# Designing a minibinder against a TetR family regulator

A tryptophan on one helix is the most distinctive residue at this site, which also offers hydrophobic patches, charged side chains and loop backbone. The target is a TetR family transcriptional regulator from Actinomycetes, possibly a single domain of it. Nothing here comes from experiment: structures and binding effects alike are computed predictions.

Target sequence: MPKTVDHETRQRELADAACAAIARHGLAGTTLAEIAAESGWSIGSIRHYFPNKDELITAALWRVGERVDQRIRHRTGDGMTLADLRTTALELLPLDDERRAEALVHLAFTAQAAVVPALAMSAEHAVQRLHAPLAARIAHAIETGELPPHLNADKEATRLRLLFDGLAVQLVTTPRTDSDTWVVELLDDHLRALVESAPPRSHR

Starting minibinder, 84 residues: MSLKEELRELQEELIKLLQELSKNKDKMSKEEIEKLKKKIEEVIKEIKKISNEIDKNDDDWPIDPDSIVIAALRLYYRDYIKDL

Here is the predicted structure of the unmutated complex.
């Protein structure tokens, strides 16, 4: 009796619907009825694939990370250039409805981690999951001369993540406009500043 | 003891086991790691069982802090512990 590609595809579809419902209604406002409305599936069908809410929420959180990883891999492959760093950054920013939904789910998790000390391990690893691909690409760009050799890759990855966190909060807490060019410009200004960074002045 | 109280106790046990493994994995033998992983998987299985009973006839499925904690801990296990 195979758990086929059909079964996994349907589970992913329902997990995506849960993410969309959470993004639209918040965690507290999300019910089976809202997930059914989002997916077009009956409540009975949803229960067939996910017998309780913890299973569904686990799948939804997993799916967010999986979608981000897949998009970055699709657009950059194993590429490690400064252009690949820029592409990675853009996939992490909530610049369309799909990425906005992912950011809202992430923000909901982050809010819980801030008030539930037991989540410290999960929060640390979630941060590292975002940090590692940025730091690796910055380190490579330093090594190849695309970025100045005095830069510290982990420090600059942290600066970039903090920029993303601020931009993401701003974008998901205000009404979406027709243009997000200011966000892309801020990212590009930041990357340009890294490229043009001068070494700290030596003392003496 | 209510099912929700049992679930909270299992959640606390899961946290303790995951913290033990995370802190000590570099000092543990492969056999010790597997033994602890099996305990963790048993706790996750019991969590699933209790969660099924709680949600059995409830169509509202309100997402509360415990649901988020359980989901986050299970993903931490899946992403960082399971393949040790």
């Amino acid at each position: 009796m195979p758990k086929t590609v059909d079964h996994e595809t349907r589970q992913r579809e329902l997990a995506d619907a849960a993410c969309a419902a959470i993004a639209r209604h918040g965690l507290a406002g999300t019910t089976l009825a809202e997930i059914a409305a989002e997916s077009g599936w009956s409540i009975g069908s949803i229960r067939h694939y996910f017998p309780n809410k913890d299973e569904l929420i686990t799948a939804a959180l997993w799916r967010v990370g999986e979608r981000v990883d897949q998009r970055i891999r699709h657009r950059t492959g194993d590429g490690m250039t400064l252009a690949d760093l820029r592409t990675t950054a853009l996939e992490l920013l909530p610049l369309d409805d799909e990425r906005r939904a992912e950011a809202l789910v992430h923000l909901a998790f982050t809010a819980q981690a801030a008030v539930v000390p037991a989540l410290a391990m999960s929060a640390e690893h979630a941060v590292q999951r975002l940090h590692a691909p940025l730091a690796a690409r910055i380190a490579h760009a330093i090594e190849t001369g695309e970025l100045p050799p005095h830069l510290n890759a982990d420090k600059e990855a942290t600066r970039l993540r903090l920029l993303f966190d601020g931009l993401a909060v701003q974008l998901v807490t205000t009404p979406r406009t027709d243009s997000d060019t200011w966000v892309v410009e801020l990212l590009d200004d930041h990357l340009r500043a890294l490229v043009e960074s001068a070494p700290p002045r030596s003392h003496r | 003891m209510s099912l929700k109280e049992e679930l909270r106790e299992l959640q606390e046990e899961l946290i303790k086991l995951l913290q033990e493994l995370s802190k000590n994995k570099d000092k543990m033998s492969k056999e010790e790691i597997e033994k602890l992983k099996k305990k963790i998987e048993e706790v996750i299985k019991e969590i699933k069982k209790i969660s099924n009973e709680i949600d059995k006839n409830d169509d509202d499925w309100p997402i509360d802090p415990d649901s988020i904690v359980i989901a986050a801990l299970r993903l931490y296990y899946r992403d960082y512990i399971k393949d040790l």

The binder meets the target through three helices and the loop before helix 3. Each variant is built from, and compared with, the best design so far, called the working design. All mutations are in the binder, and target residues are marked as such.

## D55S+Y80R

Problem: Characterise the effect of D55S+Y80R on binding.

Solution: Predicted binding is about the same, so the working design stands. In helix 2, S55 gives up aspartate's salt bridge to target K53 but keeps the hydrogen bonds to target R47 and K53. Binder D64 picks up a salt bridge to that lysine, perhaps compensating. In helix 3, R80 rests against target H125 as tyrosine does.

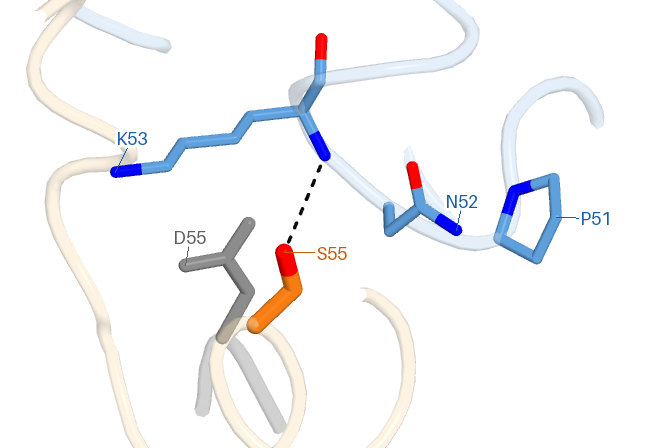
D55S beside target P51, N52 and K53, with the old side chain gray, the new one orange and target residues blue. The close-ups each come from a single predicted structure, whose polar contacts are dashed; some don't hold up in repeat predictions, and the text doesn't count them.

## I15F+L75F

Problem: Would swapping the working design for I15F+L75F improve our hit?

Solution: Yes, a large predicted improvement, and this becomes the working design. In helix 1, F15 keeps isoleucine's contact with target A118 and also reaches M121. In helix 3, F75 leaves target T58 but stays against L61 and W62. Broad aromatic rings plausibly cover these hydrophobic patches better, though neither mutation can be credited alone.

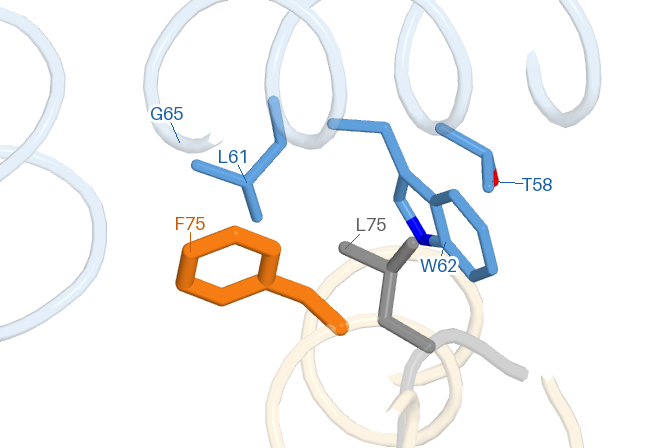
L75F with target T58, L61, W62 and G65.

## Y77L

Problem: Is Y77L an improvement or a regression?

Solution: A large predicted regression, so Y77 stays. From helix 3, tyrosine hydrogen-bonds to target S122 and lies against target H125. Leucine makes no lasting contact, probably because it is shorter and has no hydroxyl.

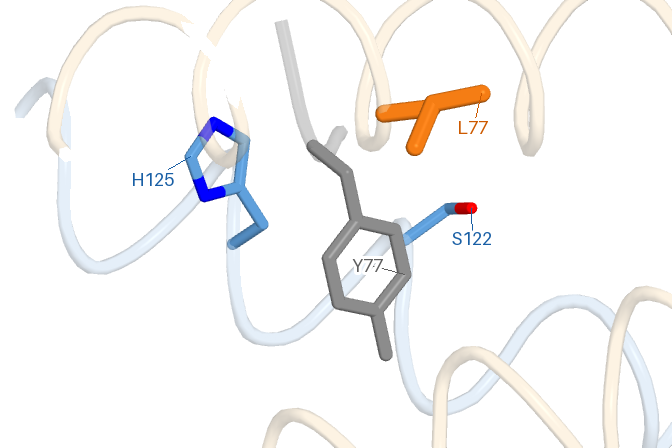
Y77L with target S122 and H125.

## N52L+A71T

Problem: Would you expect N52L+A71T to destabilise the complex?

Solution: Yes, severely, according to the prediction, and the pair is dropped. The variant cannot be placed reliably on the target. In the working design, helix 2's N52 hydrogen-bonds to target N52, while helix 3's A71 nestles against target I57, T58 and F109. Leucine cannot make that bond and threonine may crowd that space, so either could be responsible.

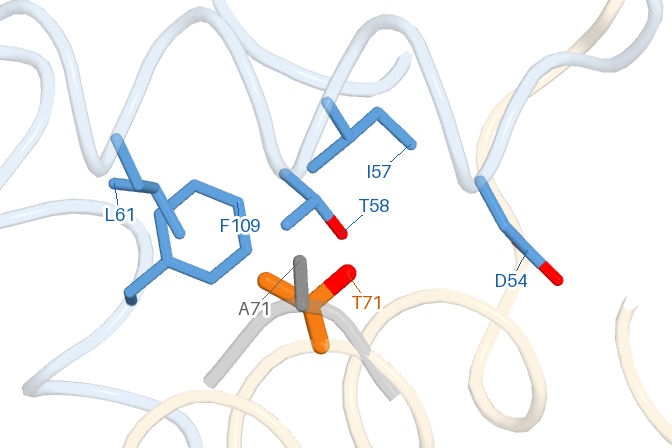
A71T with target D54, I57, T58, L61 and F109.

## D60V

Problem: How does D60V affect binding?

Solution: Predicted binding is essentially unaltered, and D60 remains. This loop position pairs its backbone with that of target L32, a bond either residue can make. Valine's added contact with target T31 brings no evident benefit.

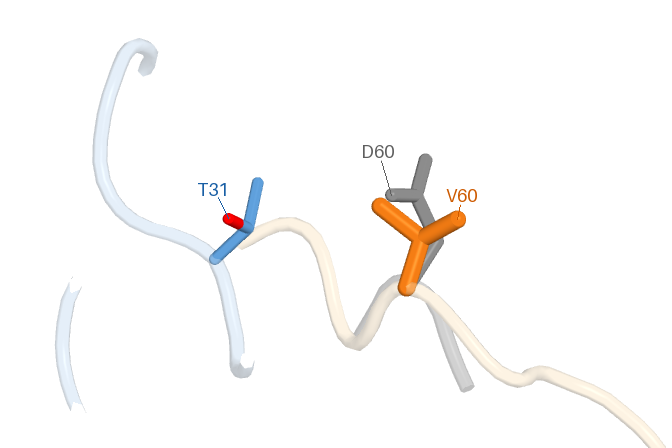
D60V with target T31.

## D79Y

Problem: Would adopting D79Y give us a better hit?

Solution: No, it is a large predicted setback and is discarded. Helix 3's aspartate forms a salt bridge with target R129. Tyrosine hydrogen-bonds to that arginine and touches target W62, but these additions apparently cannot replace the charge pairing.

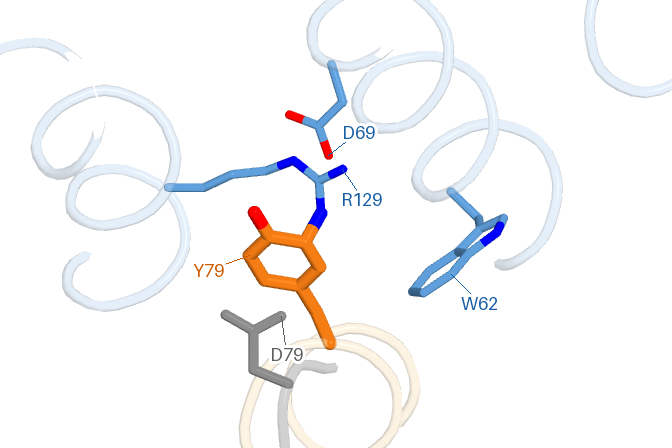
D79Y with target W62, D69 and R129.

## W61F

Problem: In binding terms, is W61F a step forward or back?

Solution: A predicted step back, so W61 stays. In the loop, both rings touch target L32, R47, P51, N52, K53 and L56, so their partners do not explain the difference. Nearby, binder D59 loses its salt bridge to target R47, which may contribute.

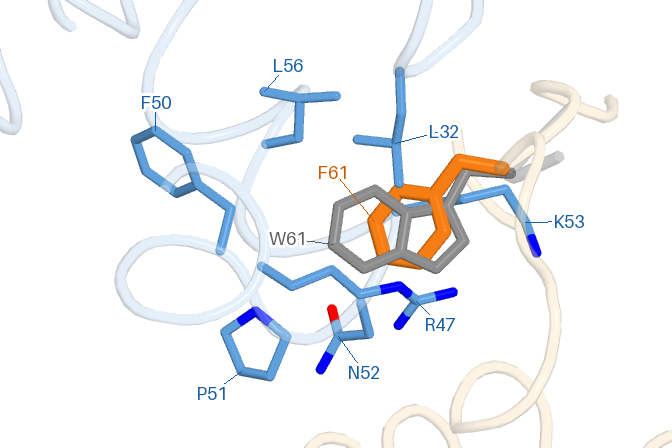
W61F with target L32, R47, F50, P51, N52, K53 and L56.

## D55E

Problem: Is D55E likely to destabilise the complex?

Solution: Yes, the modelled complex is far less favourable, and D55 stays. Glutamate keeps the charge but loses the salt bridge to target K53 and the backbone hydrogen bond to target R47. Since the shorter serine is tolerated in D55S+Y80R, the extra length is the likely trouble.

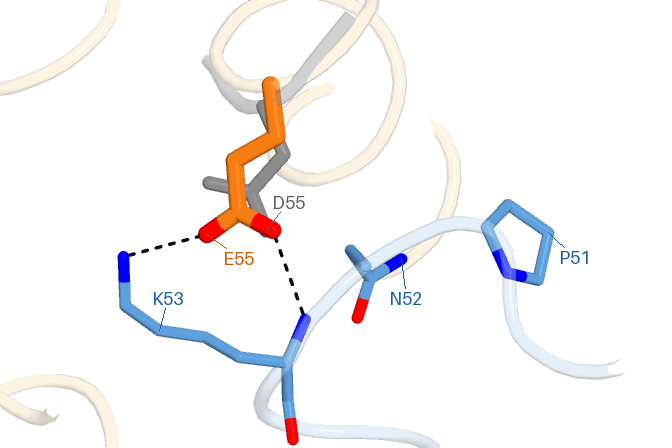
D55E with target P51, N52 and K53.

## P65Q

Problem: Characterise what P65Q does to binding.

Solution: Predicted binding improves, and Q65 joins the working design. Near the start of helix 3, proline has no consistent target partner, whereas glutamine reaches target V116. That contact may explain the gain, as may freeing the backbone from proline's ring.

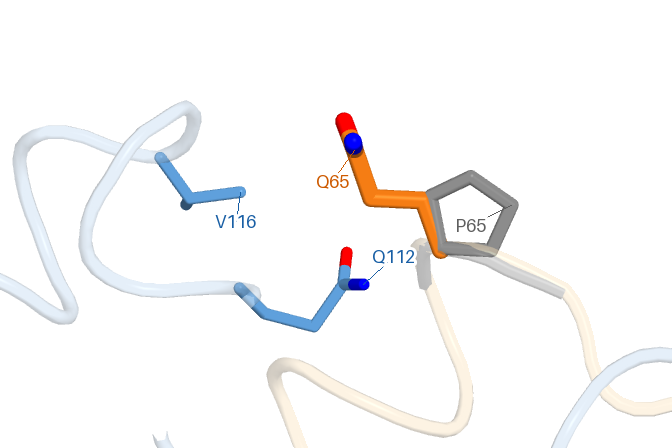
P65Q with target Q112 and V116.

## M28L+P62R+I63F+A72G

Problem: Would switching to M28L+P62R+I63F+A72G improve our hit?

Solution: Yes, a predicted improvement, and all four carry forward. In the loop, P62 only grazes the target, but R62 hydrogen-bonds to the backbone of target G29 and leans on T31. F63 keeps isoleucine's contacts with target T30 and I57, trades L27 for I22, I35 and K53, and pairs its backbone with target G29 and T30.

In helix 3, G72 exchanges contact with target L119 for a backbone hydrogen bond to S122. Position 28 stays off the interface. The better-seated loop is a plausible cause, but no mutation is isolated.

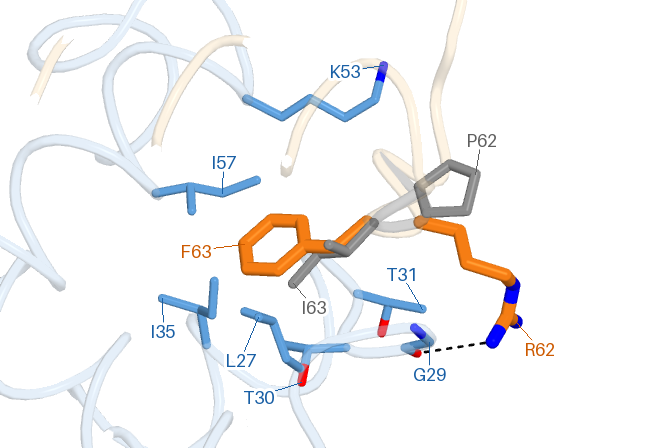
I63F+P62R with target L27, G29, T30, T31, I35, K53 and I57.

## W61D+I70V

Problem: Is W61D+I70V an improvement or a regression?

Solution: Neither; it is predicted to perform on par and is not adopted. D61 gives up most of tryptophan's contacts but hydrogen-bonds to the backbone of target L32 and A33. These bonds, which a phenylalanine side chain cannot offer, may compensate in the remodelled loop. In helix 3, V70 touches target D54 as isoleucine does.

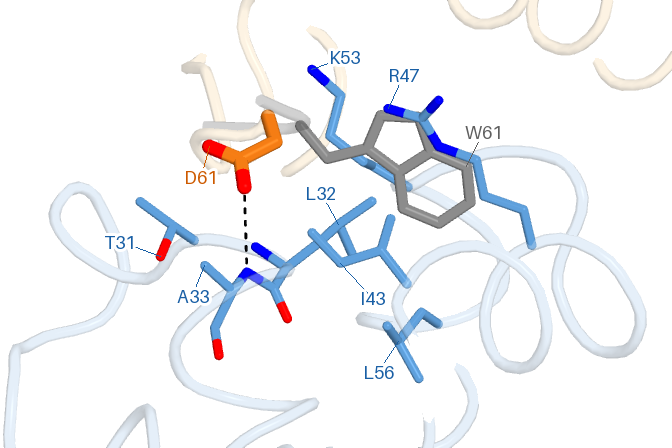
W61D with target T31, L32, A33, I43, R47, K53 and L56.

## R78K

Problem: Would you expect R78K to destabilise the complex?

Solution: No, predicted stability stays about the same, and R78 remains. Both long, positive side chains lie against target W62 from helix 3, so arginine's particular tip seems unnecessary.

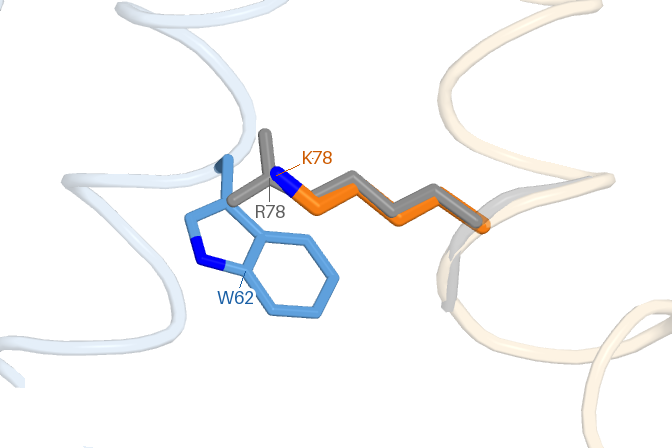
R78K with target W62.

## D55V+R62I+L73F+R78E

Problem: What effect does D55V+R62I+L73F+R78E have on binding?

Solution: Predicted binding suffers greatly, and the variant is set aside. No trustworthy bound arrangement emerges. The mutations remove the charge facing target K53 and the arginine beside target G29, enlarge a helix 3 residue that only brushes target A118 and S122, and reverse the charge beside target W62. Their effects cannot be separated.

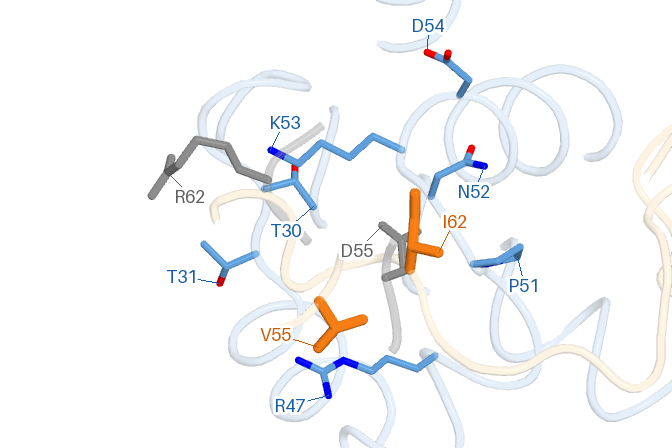
D55V+R62I with target T30, T31, R47, P51, N52, K53 and D54.

## D58N+D60S+F63Y+I68V

Problem: Would trading the working design for D58N+D60S+F63Y+I68V improve our hit?

Solution: No, a large predicted setback, and none is kept. In the loop, N58 loses the salt bridge to target K53, and S60 drifts from target T31 and L32. Y63 touches only target L27, perhaps because its hydroxyl suits phenylalanine's hydrophobic niche poorly. In helix 3, V68 trades target A28 for F109. The loop seems to loosen, though no single mutation can be blamed.

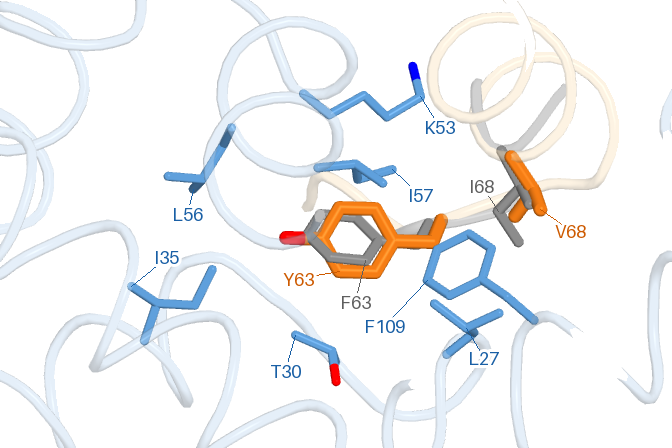
F63Y+I68V with target L27, T30, I35, K53, L56, I57 and F109.

## I70V

Problem: Does I70V bind better or worse than the working design?

Solution: Neither; the prediction puts it on par, and I70 stays. Valine keeps the contact with target D54, so isoleucine's extra carbon appears dispensable. This also suggests that W61D is roughly neutral in the earlier pair.

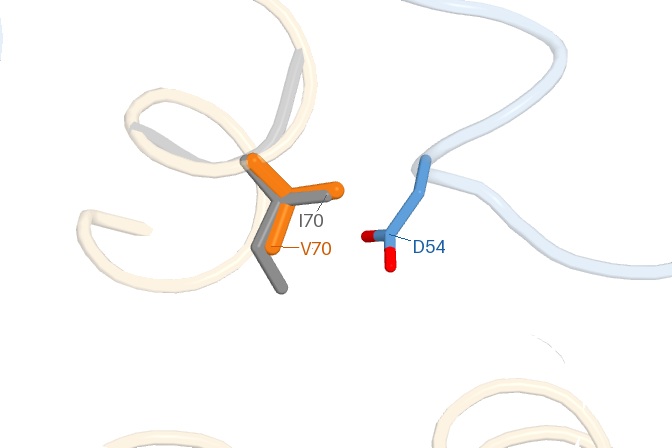
I70V with target D54.

## I70G+A71S

Problem: Should I70G+A71S destabilise the complex?

Solution: Yes, destabilisation is predicted, and the pair is rejected. G70 nearly loses touch with target D54. S71 hydrogen-bonds to that residue's backbone and still meets target I57, but leaves T58. The new bond probably fails to repay the lost packing at one or both positions.

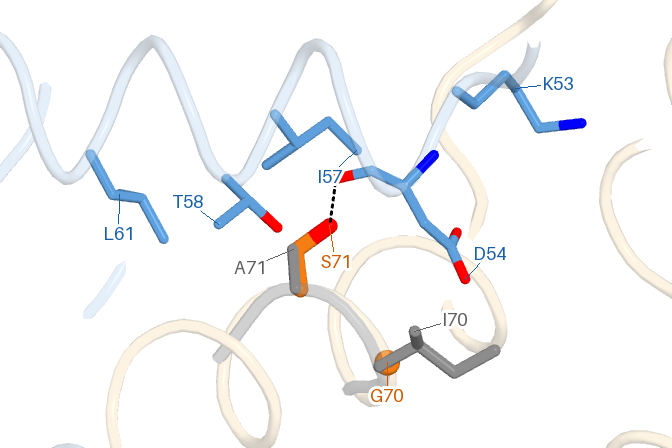
A71S+I70G with target K53, D54, I57, T58 and L61.

## A71G

Problem: Characterise the effect of A71G on binding.

Solution: Predicted binding suffers greatly, so A71 stays. The variant has no dependable placement on the target. Glycine removes the methyl group seated against target I57 and T58 and may also weaken helix 3. Together with the threonine and serine variants, this suggests a preference for a small, nonpolar side chain.

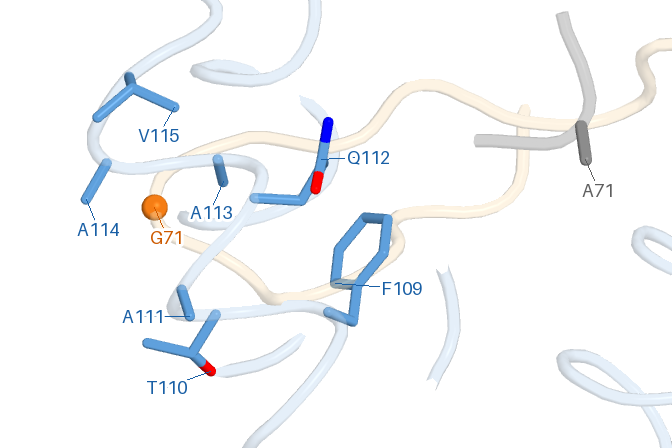
A71G, laid onto the earlier design's pose, with target F109, T110, A111, Q112, A113, A114 and V115.

## What this target wants

The best design carries I15F+M28L+P62R+I63F+P65Q+A72G+L75F. It has a confidently modelled interface and is predicted to bind far better than the start.

Final sequence: MSLKEELRELQEELFKLLQELSKNKDKLSKEEIEKLKKKIEEVIKEIKKISNEIDKNDDDWRFDQDSIVIAGLRFYYRDYIKDL

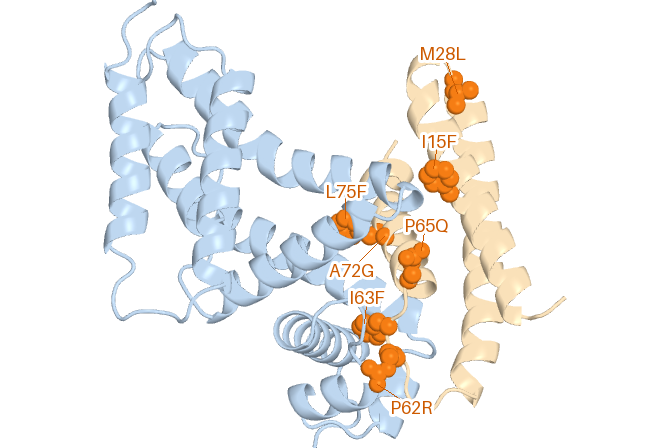
The final complex, with the target pale blue, the binder pale orange and side chains that differ from the start as orange spheres.

The predictions favour phenylalanine on the hydrophobic patches: F15 against target A118 and M121, F75 against target L61 and W62, and F63 among target I22, I35 and I57. Each arrives with other mutations, so its individual share is uncertain. In the loop, they favour hydrogen bonds to the target backbone from G29 to L32, with R62 contributing and either tryptophan or aspartate at 61.

Single mutations support alanine at 71, glutamine at 65, a negative D79 facing target R129, and the short D55 beside target K53. They also support tyrosine over leucine at 77, although Y77 is not among the final design's contacts. Valine is tolerated at 60 and 70, and lysine at 78.

The predictions argue against lengthening residue 55, stripping the methyl from 71, trading the charge at 79 for an aromatic ring, or shrinking W61 to phenylalanine.